Biochemist: Which surface does this 84-residue minibinder cover on its target, the XdhC/CoxF family xanthine and CO dehydrogenases maturation factor from Paracoccaceae?

Target: MVVFGEGPEADGFAMLAAAAGYPVARPDRARPEEIDPRSAVVLFFHDHERELDILTAALDSDAFWIGAQGSRTAHARRCEGLQDRGVAKPAIDRVRGPIGLIPGTRDPRVLSISVLAEIIEAAR

Starting binder: SEEEEELEEELEEAAKRIKEKLGEDGIYLIVDILLASGQFELAEEYFRAYLNYAENSGEEEDEELVAEYARKLKAAKEALRRQQ

Backbone model:
Amino acid sequence: MVVFGEGPEADGFAMLAAAAGYPVARPDRARPEEIDPRSAVVLFFHDHERELDILTAALDSDAFWIGAQGSRTAHARRCEGLQDRGVAKPAIDRVRGPIGLIPGTRDPRVLSISVLAEIIEAAR
Amino acid sequence: SEEEEELEEELEEAAKRIKEKLGEDGIYLIVDILLASGQFELAEEYFRAYLNYAENSGEEEDEELVAEYARKLKAAKEALRRQQ
Repeated sequence: MVVFGEGPEADGFAMLAAAAGYPVARPDRARPEEIDPRSAVVLFFHDHERELDILTAALDSDAFWIGAQGSRTAHARRCEGLQDRGVAKPAIDRVRGPIGLIPGTRDPRVLSISVLAEIIEAAR
Repeated sequence: SEEEEELEEELEEAAKRIKEKLGEDGIYLIVDILLASGQFELAEEYFRAYLNYAENSGEEEDEELVAEYARKLKAAKEALRRQQ
């Protein structure tokens, strides 16, 4: 798992994924040559410009799962930002959002469980 | 409290969706992960929420596995208390 972001959502998810036995990396930028097809990329960011930089780079990888925390509105803005950067629609469509099995989750702990379960399901 | 009720409601919805996507094995997998992370109270609350969901929905449960995990949660809680 490659986890980006700071705060209780990012920290909680990283801890939970590590407890599940997944390798967890928390780099400062996406390095697509270091992201393989068995990797999931998860963003828990509040800064839209850094988020778009990371997503653009992650979309150059073969990660099986790429997702970013945010509302439907935030996801729509994110997709517009990627389009403005020239990212093709099939690549933009790889970005999952809202992430997790439950729309509108308020508790960070439930969000972490829900996102981890979604990634596990996708890896099957 | 209102906060506890909201958490319980979200955990029940999580358990429902996990059951739908991962099956019953997914429920127990998440319990084991929560225990491995040291979140014993959350593991208990999550499992209780699953049982409430299963009872209300009429879902069949493996009674032996339910009993096994109930004992596992109790043992983990007792081990934590002895450390305090």

Structural biologist: It covers a largely hydrophobic target helix from R109 to E121, the preceding loop from L101 to D107, and a neighbouring helix bearing M15, L16, A19 and A20. The binder's first two helices supply most of the contact. Every structure and effect here is computed by a model, not measured.

Biochemist: Should L34M/L42E be avoided?

Structural biologist: Yes, predicted binding drops. Binder M34 still meets target I113, but E42 only grazes target R109, where leucine rested, so the opposite charge apparently fails to compensate. Contacts with target I120 and M15 also disappear.

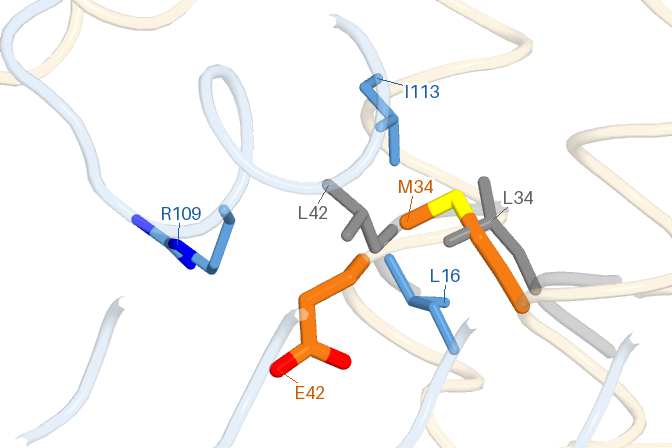
L34M/L42E near target L16, R109 and I113, with old side chains gray, new ones orange and target residues blue. Here and below, any dashes link polar atoms that lie close in one sampled model; the text counts only contacts that most of the models share.

Biochemist: Would you expect L11I/L34K/Q39E/L42Y to help the binder engage?

Structural biologist: No, it should hinder engagement severely. The model finds no reliable placement, so there are no new contacts to read. Putting lysine where binder L34 met hydrophobic target I113 is one possible cause.

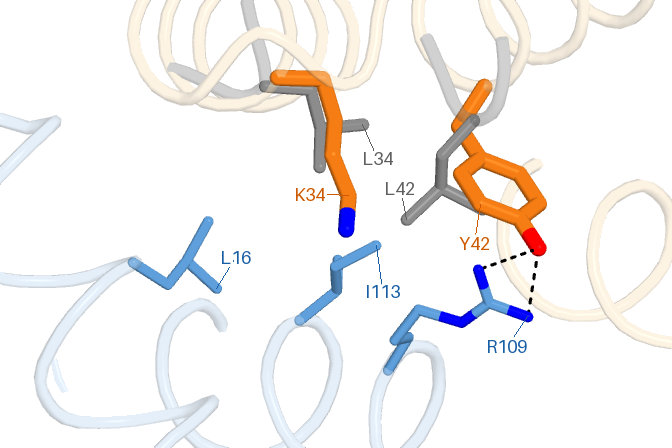
L34K and L42Y with target L16, R109 and I113.

Biochemist: What's the effect of A14V/K21R?

Structural biologist: Positive, by prediction. Binder A14 hardly reached the target, whereas valine nestles against target V110, I113 and S114, probably filling spare room. Binder R21 keeps lysine's contact with target L101 and adds a salt bridge to target E121. Either edit could be responsible, and both enter the parent sequence.

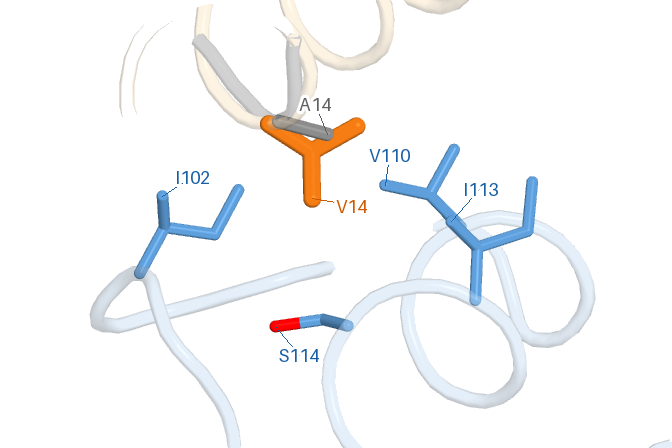
A14V among target I102, V110, I113 and S114.

Biochemist: Give me a call on E13M/R17W/L29D/I33M: keep, cut, or indifferent?

Structural biologist: Cut; modelled binding worsens sharply. Binder D29 abandons target I120, a poor partner for a charge, and M33 trades target L16 and L116 for I120. Binder W17 reaches further along the target helix but loses arginine's hydrogen bond to the target L101 backbone. Lost hydrophobic coverage plausibly contributes.

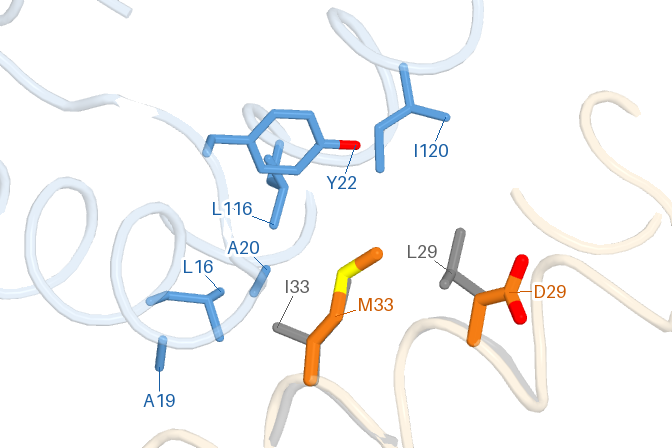
I33M and L29D near target L16, A20, L116 and I120.

Biochemist: Before I order L11E/I30W, does it hurt binding?

Structural biologist: Yes, predicted binding suffers greatly, and no dependable arrangement emerges. Binder L11 lay against target V110, which is unlikely to welcome a charge, and tryptophan may be too bulky where I30 brushed target I113.

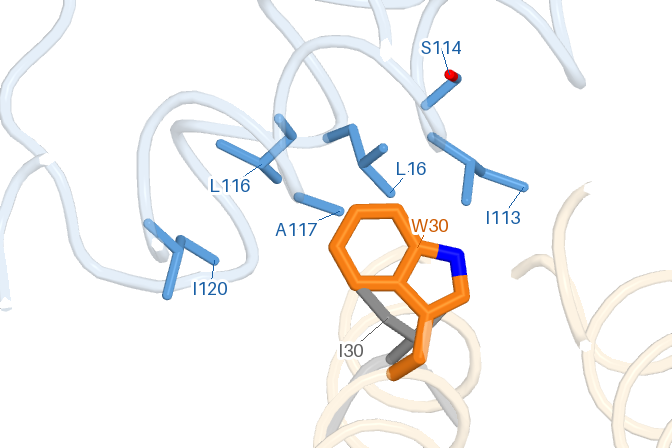
I30W with target L16, I113, L116 and A117.

Biochemist: Should I avoid E10R/R21N?

Structural biologist: Not necessarily; it's predicted to be neutral. Binder E10 hydrogen-bonded to the target backbone at R106 and D107, and arginine bonds at P103 and G104 instead, perhaps a fair exchange. Binder N21 touches target E121 without the salt bridge. The parent sequence stays.

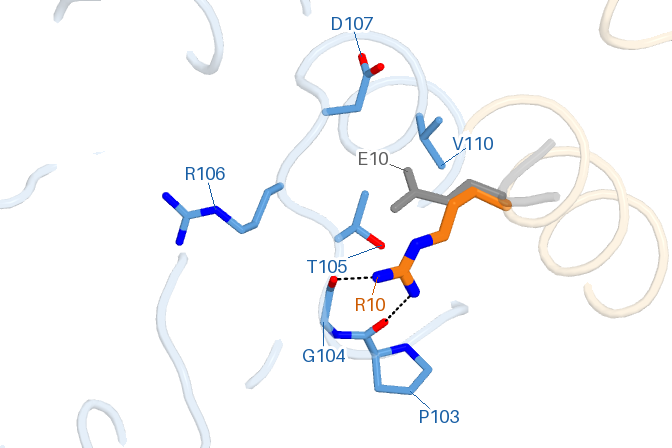
E10R beside the target loop from P103 to D107.

Biochemist: Would you expect E10P/L29F/I33M/Q39E to help?

Structural biologist: No, engagement should be much weaker. Binder P10 loses the hydrogen bonds to the target loop, and proline may distort the first helix. Binder F29 and M33 keep their predecessors' partners, while E39 drifts from an already marginal contact. I suspect the proline, though nothing isolates it.

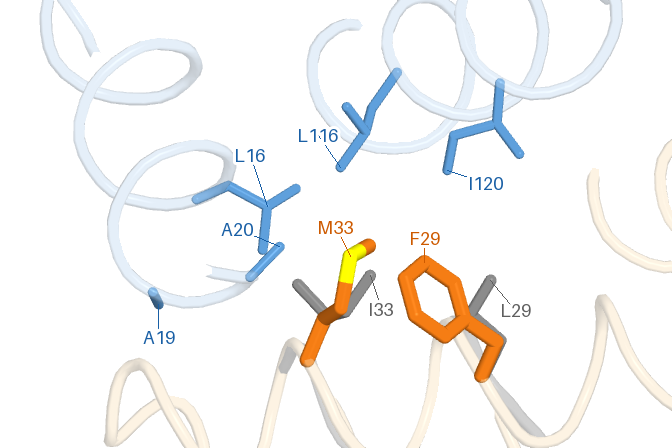
I33M and L29F near target L16, A20, L116 and I120.

Biochemist: What does E2G/R17K/I30M/L34I do?

Structural biologist: Helps, the model predicts. Binder I30 only skimmed target I113, while the longer, flexible methionine lies against both I113 and A117, a plausible source of the gain. Binder K17 stays on target L101 and I102 without arginine's backbone hydrogen bond, I34 stays on I113, and position 2 remains out of contact. All four edits join the parent sequence.

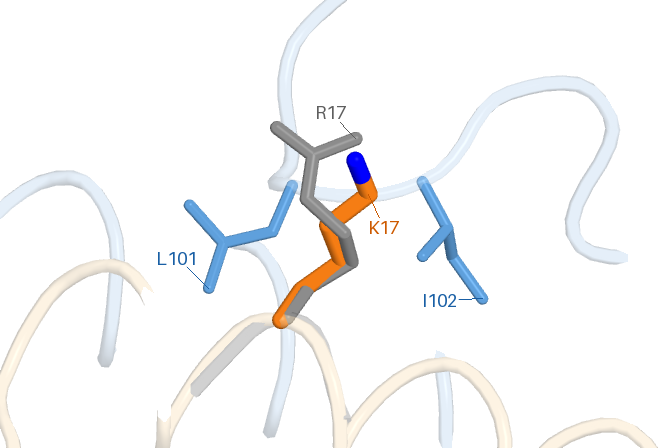
R17K beside target L101 and I102.

Biochemist: Keep, cut, or indifferent on L7E/K17M/R21S/I34L?

Structural biologist: Cut; computed binding falls steeply. Binder E7 puts a negative charge beside target D107, where leucine sat, so repulsion may contribute. Binder S21 gives up the salt bridge to target E121. Binder M17 and L34 preserve the earlier contacts, with L34 adding target L16.

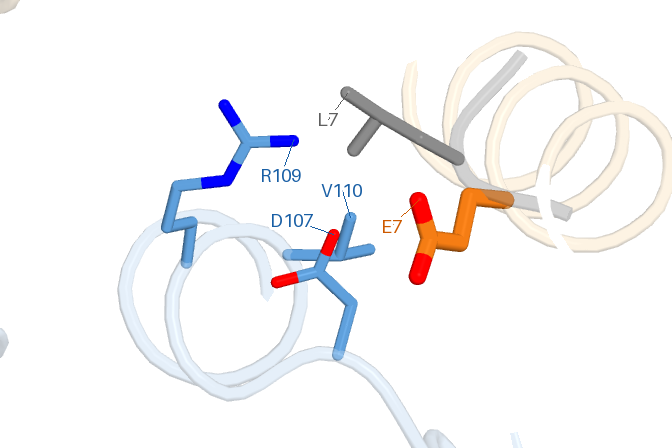
L7E near target D107, R109 and V110.

Biochemist: Before R21K/I33L goes on the order sheet, does it hurt?

Structural biologist: Yes, binding is expected to suffer. Binder K21 touches target E121 but forms no salt bridge. Binder I33 spanned target L16, A20 and L116, whereas leucine retains only A20, suggesting that shape matters as well as hydrophobicity.

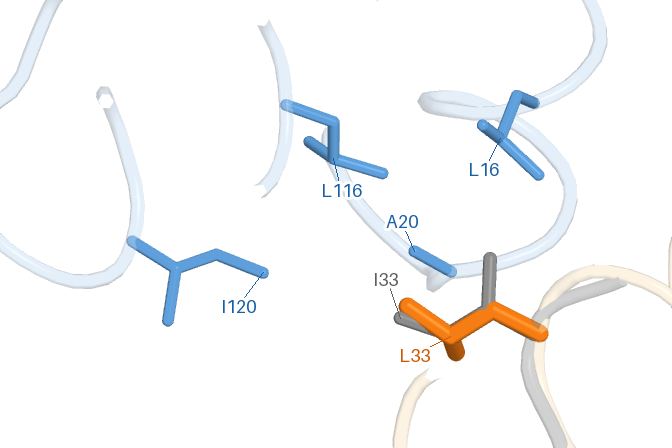
I33L among target L16, A20, L116 and I120.

Biochemist: Is L22I/E60P one to avoid?

Structural biologist: Not necessarily; modelled binding is about level, so the parent sequence stands. Binder I22 loses some packing with target I120 and R124 but holds A117, E121 and the backbone hydrogen bond to R124. Binder position 60 lies in a loop with no lasting target contact.

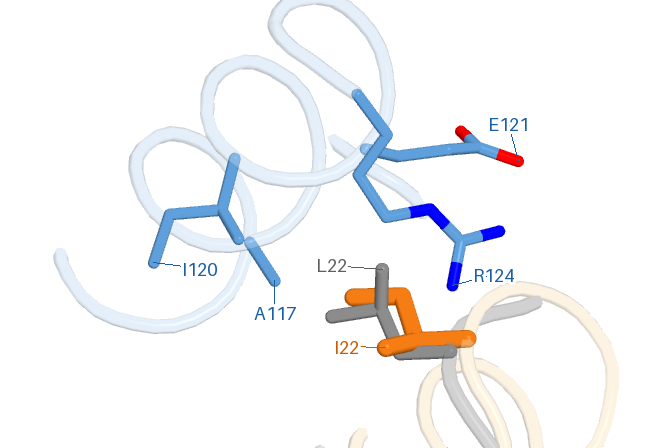
L22I beside target A117, I120, E121 and R124.

Biochemist: Should L22F/M30L help engagement?

Structural biologist: No, it's predicted to hinder it. Binder F22 keeps leucine's neighbours but loses the backbone hydrogen bond to target R124, and L30 no longer reaches target A117. Binder V14 also slips off target I113 and S114, hinting at a looser fit overall.

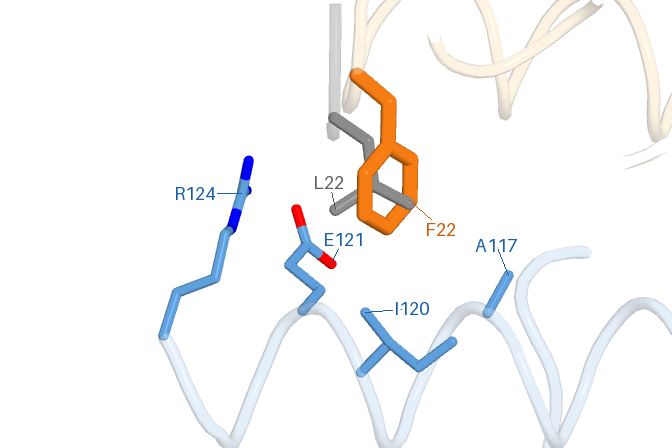
L22F beside target A117, I120, E121 and R124.

Biochemist: What's the effect of E10S/L11F/I33L/S37A, briefly?

Structural biologist: Strongly negative in the prediction. Binder S10 loses the hydrogen bonds to the target loop, presumably being too short, and L33 again retains only target A20. Binder F11 adds target R109 and A37 settles against target L16, apparently without making up the difference.

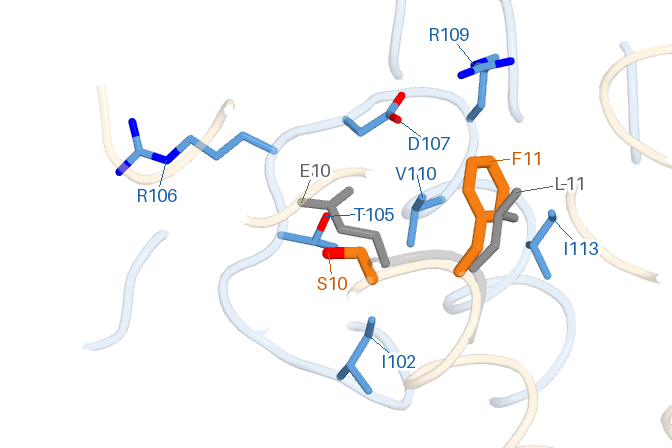
E10S and L11F near target R106, D107, R109 and V110.

Biochemist: Your call on L7E/R21M/I33Y/L42Y?

Structural biologist: Cut; predicted binding is far worse. Binder E7 leaves target D107, and nearby E10 loses its loop hydrogen bonds. Binder M21 cannot form the salt bridge, and Y33 loses target L16. Binder Y42 gains hydrogen bonds to the target backbone at R109 and V110, yet these don't rescue the mutant.

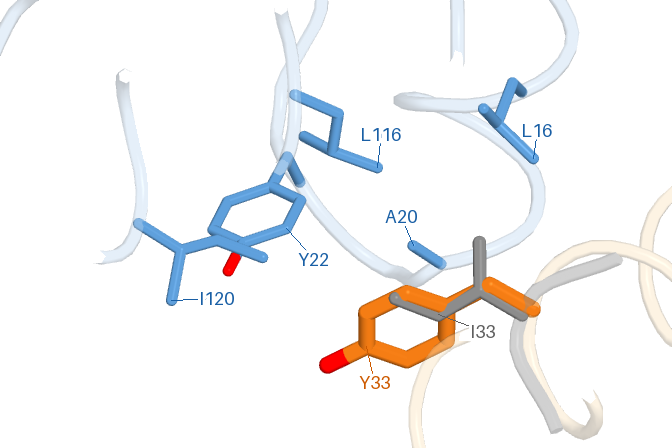
I33Y near target L16, A20, L116 and I120.

Biochemist: If I order E6Q/E13S/L22Y/I33M, does binding suffer?

Structural biologist: Yes, heavily, by the model's estimate. Binder Q6 loses glutamate's salt bridge to target R106, while S13 still meets target I102. Binder Y22 leaves target R124 and hydrogen-bonds to the backbone of A117 and E121, and M33 loses target L16 and L116. The blame can't be divided.

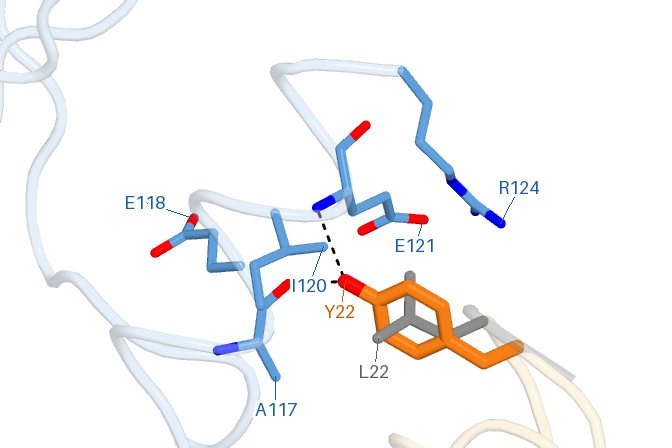
L22Y beside target A117, I120, E121 and R124.

Biochemist: Should R21K/I34L be avoided?

Structural biologist: Not necessarily; it comes out neutral in the prediction. Binder K21 again loses the salt bridge to target E121, while L34 keeps target I113 and adds L16. Unless L34 is compensating, that bridge matters little, which points to I33L as the trouble in R21K/I33L.

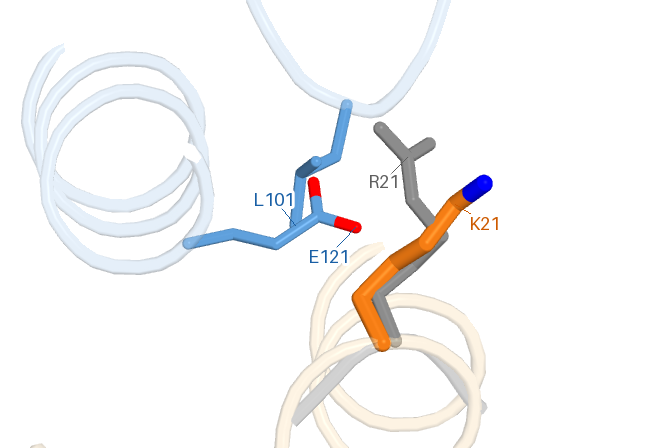
R21K beside target L101 and E121.

Biochemist: Which design comes out best overall?

Structural biologist: The parent sequence carrying E2G/A14V/R17K/K21R/I30M/L34I. It is predicted to bind better than the start, with a confidently modelled interface.

Final binder: SGEEEELEEELEEVAKKIKERLGEDGIYLMVDIILASGQFELAEEYFRAYLNYAENSGEEEDEELVAEYARKLKAAKEALRRQQ

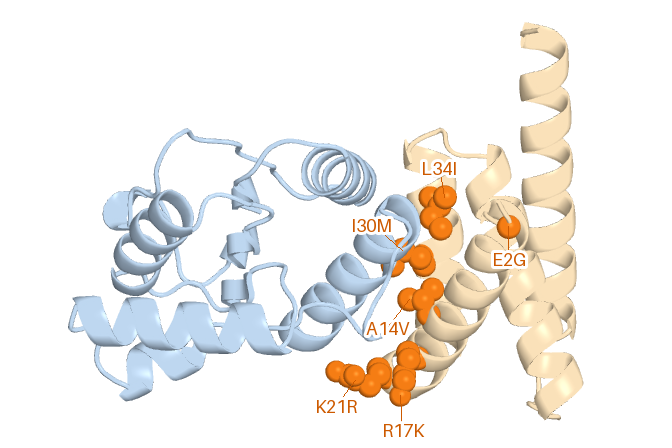
The whole final complex, with the target pale blue, the binder pale orange and side chains changed from the start as orange spheres.

Biochemist: So what does this target want from a binder?

Structural biologist: The predictions favor close hydrophobic cover of the target helix from V110 to I120, by binder L11, V14, I18, L22, L29, M30, I33 and I34. Leucine seems acceptable at 34 and isoleucine at 22. Position 33 looks demanding: every mutant replacing its isoleucine fares worse, though none changes it alone.

At the target loop, they favor binder E6 pairing with R106, an uncharged L7 beside D107, and a long side chain at 10 that hydrogen-bonds to the backbone, glutamate or possibly arginine. Binder K17 covers target L101 and I102, and L42 rests on target R109. Binder R21 pairs with target E121, but that salt bridge appears optional.

With the caution that these edits all come in combinations, the predictions argue against charges at binder positions 7, 11, 29 and 34, proline or serine at 10, and aromatic bulk at 22, 30 and 33.